Nanobody mutations against prefoldin subunit 6

The target is prefoldin subunit 6: MSLQAKLQTASAEFQKLQIDLARAVEARQKLDAQLSENELVKKEFAQLKPENAVFKLIGPVLVKQDQAEAKTNVETRLDFIRSEMSMSFPTQIKDIEGKQEKKKSELVQMQAALQQQAQQATGPSGP

The starting nanobody, numbered sequentially along its chain, is: QVQLVESGGGVVQPGRSLRLSCAASGFTFSETEMGWYRQAPGKQRELVASINSSGDYTNYADSVKGRFTISRDNSKNTMYLQMNSLKPEDTAVYYCAKETVIGGWMLPDYWGQGTQVTVSS

Every structure and every effect on binding described here is predicted by computation, not measured.

Trial 1. What does N52I, in the binder's CDR2, do to the starting design?

Prediction: N52I is neutral. Binder N52 makes a hydrogen bond to the backbone of target P60, whereas isoleucine has no polar side-chain group and only grazes that proline. The bond therefore seems to contribute little. The starting design remains the incumbent, the best design so far and the basis for the next trial.

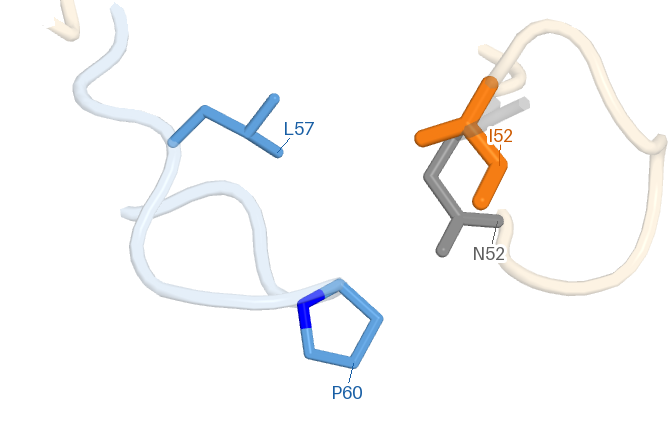
N52I beside target L57 and P60, with the old side chain in gray, the new one in orange and target residues in blue. Dashes in these pictures mark polar contacts in a single prediction; the description keeps to bonds found in a majority of the models.

Trial 2. How does the binder fare with L107Y in CDR3?

Prediction: L107Y is beneficial. Leucine rests against E44 on a target helix. Tyrosine keeps that contact, adds a hydrogen bond to E44 and reaches target F45, L48 and V54. A ring with a polar tip plausibly suits this hydrophobic patch with its acidic edge.

The pose also shifts. Binder Y37 meets target F55, binder W105 meets target N73, and binder N59 moves its packing from target F55 to L62. Binder N52 loses its bond to target P60, and binder Y57 leaves target V61. L107Y is carried forward.

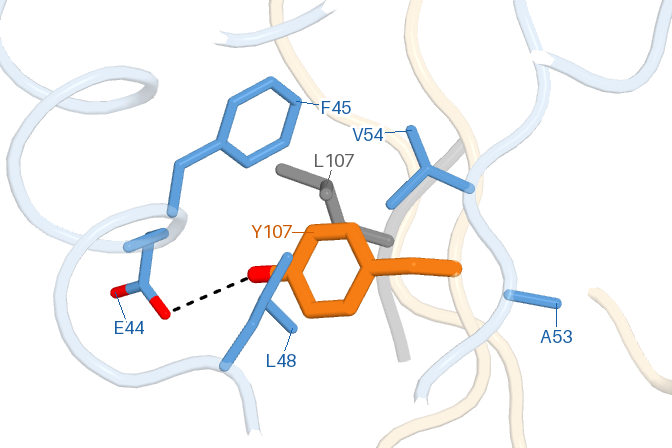
L107Y with target E44, F45, L48, A53 and V54.

Trial 3. What follows from Y107D at the same position?

Prediction: Y107D is strongly deleterious. The variant cannot be placed on the target with confidence, so its contacts are unknown. Aspartate would remove the ring that lies against target F45, L48 and V54 and bring a negative charge near target E44, either of which could account for the loss. The incumbent keeps Y107.

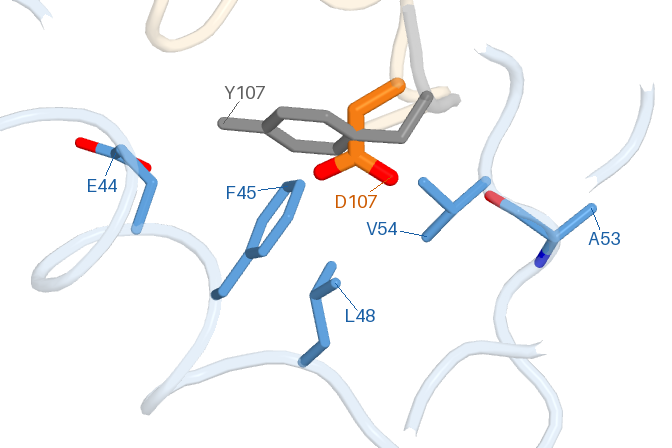
Y107D laid onto the earlier design's pose, with target E44, F45, L48, A53 and V54.

Trial 4. What is the effect of M106Y, one residue earlier in CDR3?

Prediction: M106Y has a large deleterious effect. Binder M106 forms a backbone-to-backbone hydrogen bond with target F55, and its side chain lies against the target strand residues F55 and L62. No reliable pose emerges for tyrosine. A rigid ring may fit poorly where flexible methionine can adapt, and M106 stays.

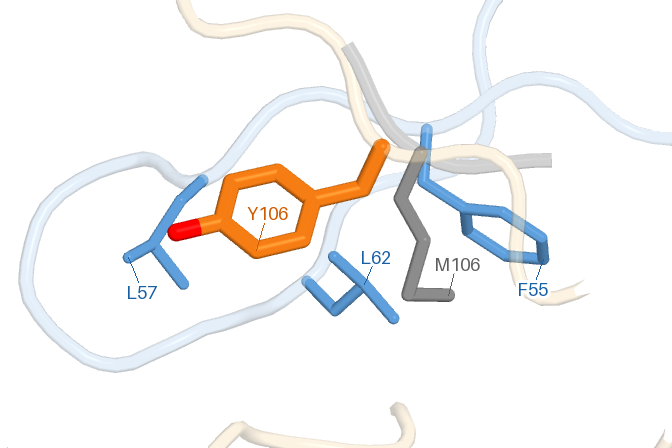
M106Y with target F55, L57 and L62.

Trial 5. How do the CDR3 mutations I102Q/M106L/P108F compare with the incumbent?

Prediction: Together they are strongly deleterious. In the incumbent, binder I102 sits against target L40 and V41, binder M106 covers target F55 and L62, and binder P108 skims target N52 and A53. Glutamine puts a polar group at a hydrophobic contact, leucine adds branching, and phenylalanine replaces a backbone constraint with bulk. With no dependable pose, the cause cannot be assigned, and none of the three is kept.

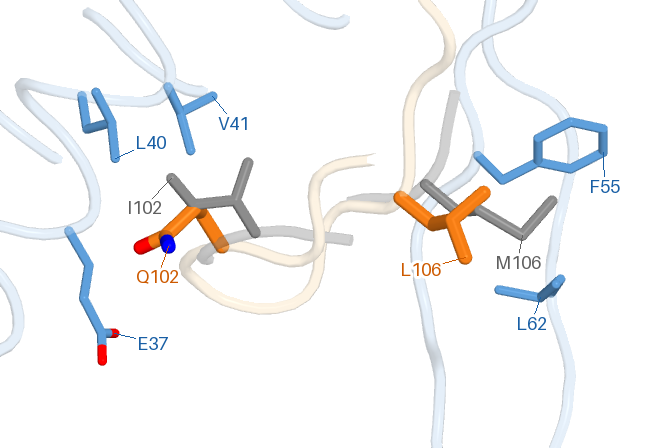
M106L and I102Q with target E37, L40, V41, F55 and L62.

Trial 6. What happens with P108A alone?

Prediction: This mutation is neutral. Proline only brushes target N52 and A53, and alanine makes no lasting contact. Neither that light touch nor the stiffness of proline appears essential in this design. The incumbent is unchanged.

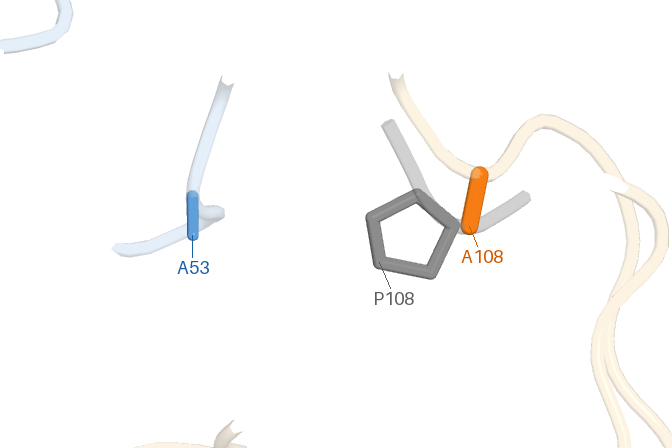
P108A beside target A53.

Trial 7. What comes of N59F/G103Y, which alters both CDR2 and CDR3?

Prediction: The pair is beneficial. Binder N59 bonds to the backbone of target P60 and touches L62, while phenylalanine gives up the bond and lies on target V61 and L62. Binder G103 hardly reaches target E37 and V41, while tyrosine settles against both and against L40.

Elsewhere, binder L47, I102 and P108 gain contacts with target L62, E44 and F55, respectively, while binder W105 loses target N73 and binder Y107 loses target F45. Broader coverage of the strand and helix may explain the gain, though neither mutation is tested alone here. Both enter the incumbent.

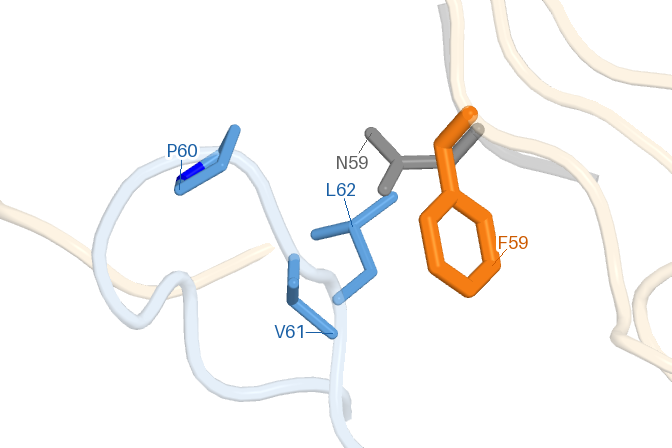
N59F with target P60, V61 and L62.

Trial 8. How does this incumbent respond to Y103R/P108I?

Prediction: The combination is strongly deleterious. Binder Y103 lies on target E37, L40 and V41, and binder P108 now rests on target A53 and F55. Arginine could in principle pair with E37, but there is no trustworthy pose to show it. The new charge or the branched isoleucine might disturb the loop, and both mutations are dropped.

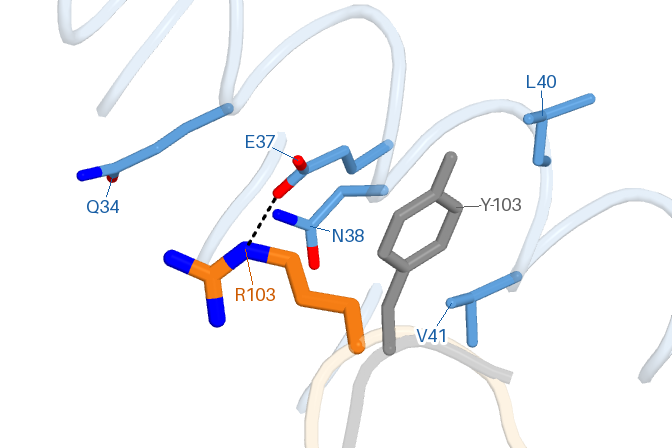
Y103R with target Q34, E37, N38, L40 and V41.

Trial 9. What does Y103W/W105F/M106I do in CDR3?

Prediction: It is deleterious by a wide margin. Binder W105 reaches across target helix residues V41, F45, A70 and V74, as well as V54, K56 and Q65. The smaller phenylalanine may underfill that site. Meanwhile, tryptophan at 103 adds bulk by the target helix, and isoleucine at 106 branches close to the backbone that bonds with target F55. The variant's placement is uncertain and the causes are inseparable, so the incumbent stands with no single culprit identified.

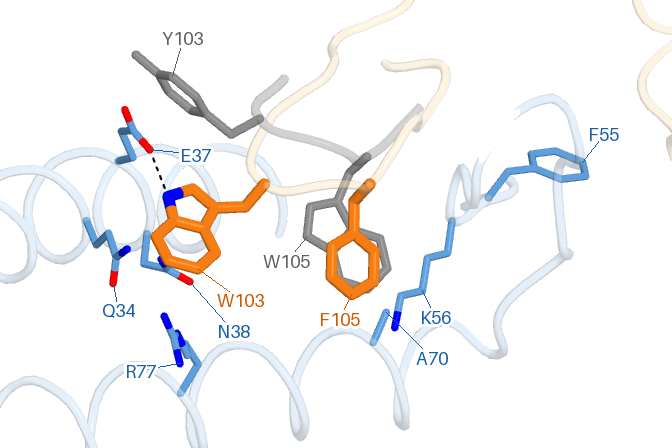
W105F and Y103W with target Q34, E37, N38, F55, K56, A70 and R77.

Trial 10. Where does M106N/Y107L rank against the incumbent?

Prediction: Far below it, as the pair is strongly deleterious. Asparagine offers a short polar side chain to target F55 and L62, where methionine was hydrophobic. Leucine restores the starting residue at 107 and cannot make tyrosine's hydrogen bond to target E44. No convincing pose is found, but trial 2 suggests that this reversal explains part of the loss. Neither mutation is retained.

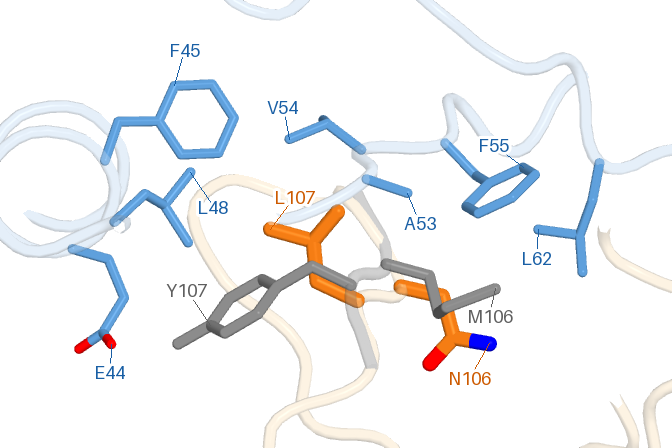
M106N/Y107L laid onto the earlier design's pose, with target E44, F45, L48, A53, V54, F55 and L62.

Trial 11. What results from F59N/M106A/P108F?

Prediction: These mutations are strongly deleterious together. Binder N59 has no stable contact where phenylalanine covered target V61 and L62. Binder A106 keeps the backbone bond to target F55 but loses methionine's packing on F55 and L62. Binder F108 takes up those two residues and makes a backbone hydrogen bond with target N52.

In the framework, binder Y37 trades target F55 for a bond to the backbone of A53, binder R45 meets target E51, and binder L47 leaves target L62. The new contacts apparently fail to replace the old ones, and the incumbent is kept.

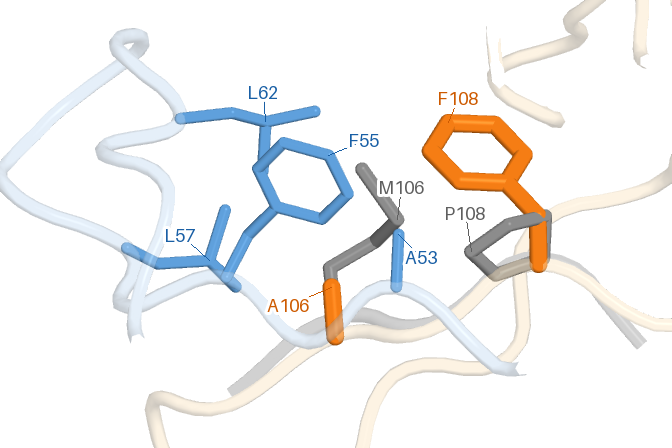
M106A and P108F with target A53, F55, L57 and L62.

Trial 12. What happens when G104M adds a side chain within CDR3?

Prediction: G104M is strongly deleterious. Both glycine and methionine make a backbone-to-backbone hydrogen bond with target L57, and methionine also touches target K56, so the contacts do not explain the result. One possibility is that the loop needs a conformation or a close approach that glycine allows most easily. G104 stays.

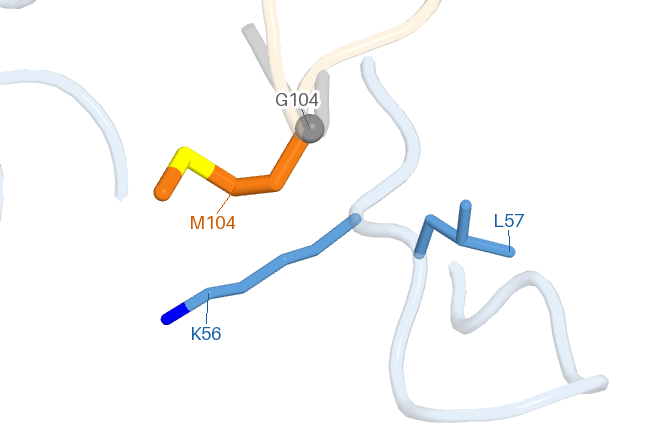
G104M with target K56 and L57.

Trial 13. How does G104W/P108L fare?

Prediction: Its effect is large and deleterious. Tryptophan adds bulk where binder G104 pairs with the backbone of target L57, and leucine replaces the proline lying on target A53 and F55. The complex cannot be modelled reliably. Trial 12 makes position 104 the likelier cause, although P108L may contribute, and neither is adopted.

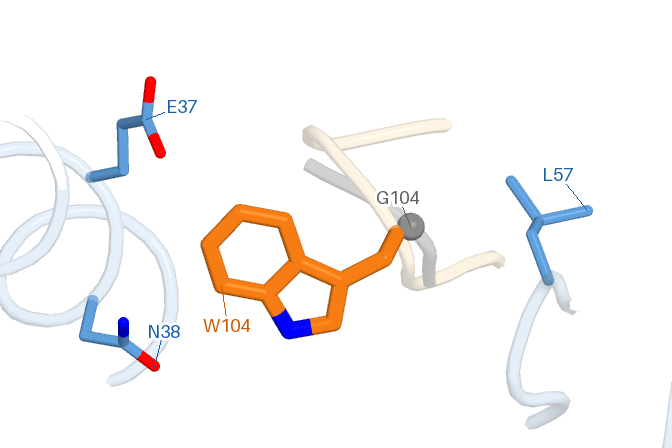
G104W with target E37, N38 and L57.

Trial 14. What is the outcome of S50V/I102M/Y103G, spanning CDR2 and CDR3?

Prediction: The set is beneficial. Binder S50 scarcely meets target L62, whereas valine sits against target F55, a reasonable partner for a small hydrophobic group. At binder 102, isoleucine's contacts with target L40, V41 and E44 give way to methionine's with E37 and V41. Returning 103 to glycine leaves it only a light touch on that helix.

Binder Y37 exchanges target F55 for a bond to the backbone of A53, binder L47 moves from target L62 to A53 and K64, and binder F59 leaves target V61. No one mutation can take the credit, but a ring at 103 is evidently dispensable in this setting. All three are carried forward.

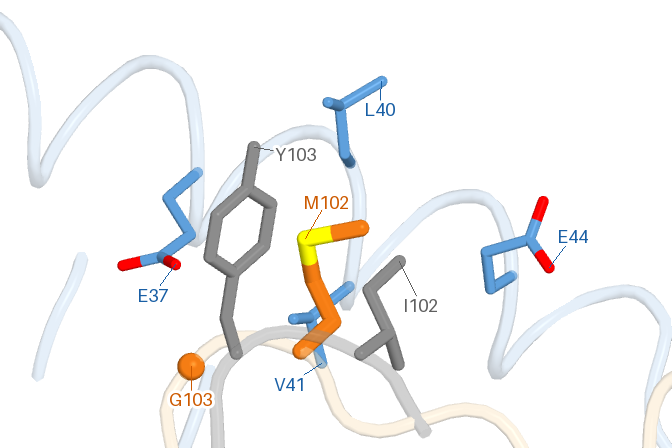
I102M and Y103G with target E37, L40, V41 and E44.

Trial 15. What does F59N do on its own in this incumbent?

Prediction: Here F59N is neutral. Binder F59 now lies against target F55 and K64. Asparagine keeps the F55 contact and bonds to the backbone of target L62, which may offset the loss of the ring. The incumbent retains F59.

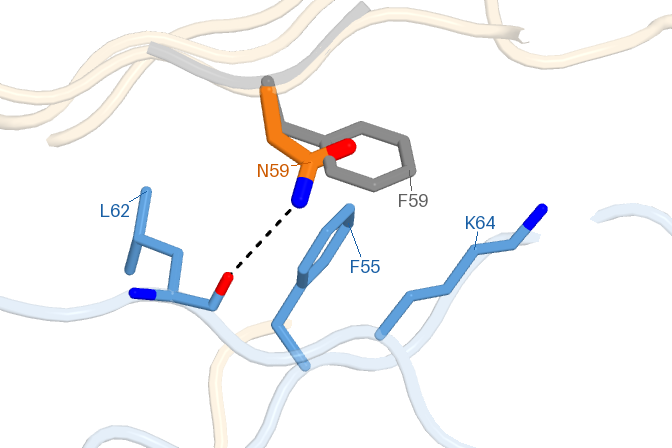
F59N with target F55, L62 and K64.

Trial 16. How does G104W/Y107I change the design?

Prediction: The change is strongly deleterious. Binder W104 preserves the backbone bond to target L57 and adds contact with K56. Binder Y107 by now touches target E44, F45 and L48 without its hydrogen bond, and isoleucine meets the same residues plus V54. Binder M102 slides from target E37 to E44. These contacts offer no clear reason for so large a loss, though it fits the earlier cost of replacing G104. Both mutations are set aside.

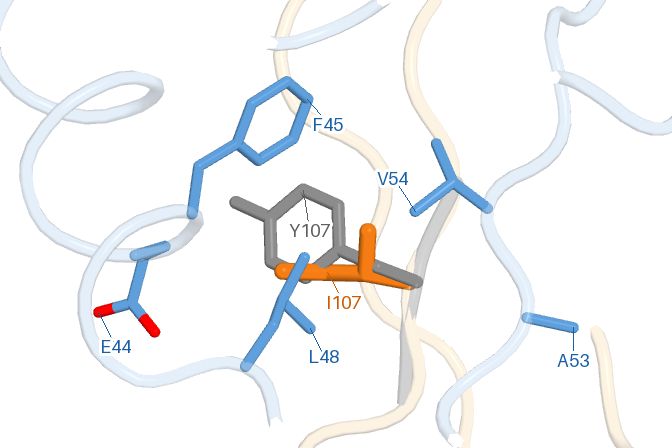
Y107I with target E44, F45, L48, A53 and V54.

Trial 17. What follows from N52L/V101W/G104M?

Prediction: This combination is strongly deleterious. Binder 52 stays peripheral, grazing target P60 and L62 as asparagine and only L62 as leucine. Binder W101 keeps valine's contact with target L57 and adds L62, while binder M104 leans on target L57 and retains the backbone bond. Binder Y57, however, loses target P60 and V61. That loss may matter, but G104M was costly alone and could suffice. The incumbent is unchanged.

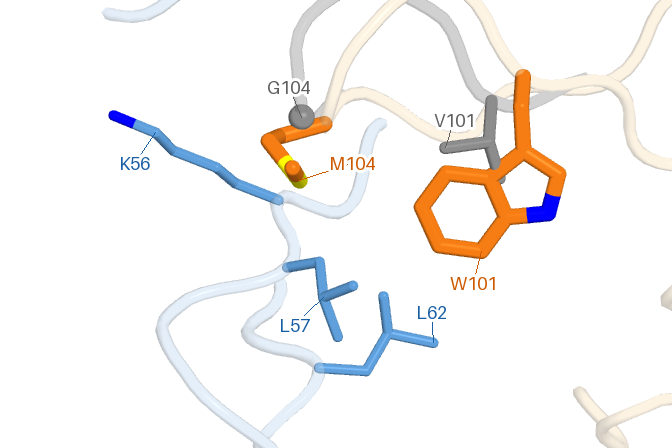
G104M and V101W with target K56, L57 and L62.

The best design overall comes from trial 14 and differs from the start by S50V/N59F/I102M/L107Y. It is predicted to be far better than the starting design, with moderate confidence in the modelled interface.

Its sequence is: QVQLVESGGGVVQPGRSLRLSCAASGFTFSETEMGWYRQAPGKQRELVAVINSSGDYTFYADSVKGRFTISRDNSKNTMYLQMNSLKPEDTAVYYCAKETVMGGWMYPDYWGQGTQVTVSS

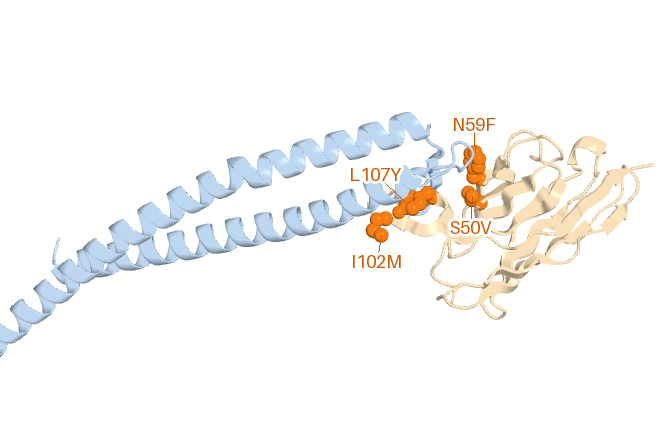
The whole final complex, with the target in pale blue, the binder in pale orange and the side chains that differ from the start as orange spheres.

The predictions favor a binder whose CDR3 pairs with the target strand, through backbone bonds from binder G104 to target L57 and from binder M106 to target F55. Glycine is preferred at 104 and flexible, hydrophobic methionine at 106, since every variant replacing either fares much worse. Between them, binder W105 fills a broad site around target V41, F45, A70 and V74, although its contribution is never isolated. At binder 107, tyrosine is favored over leucine and aspartate for the patch at target E44, F45 and L48.

Around this core, the favored design places binder M102 on the target helix, binder V101 on target L57, binder Y57 on target P60, V61 and L62, and binder L47, V50 and F59 around target F55. There is some latitude at the binder's edges, where isoleucine at 52, asparagine at 59 and alanine at 108 are each neutral when tried alone. The predictions argue against bulk at binder 104, tyrosine at 106 and aspartate at 107, and extra contacts with the target do not by themselves signal a better design.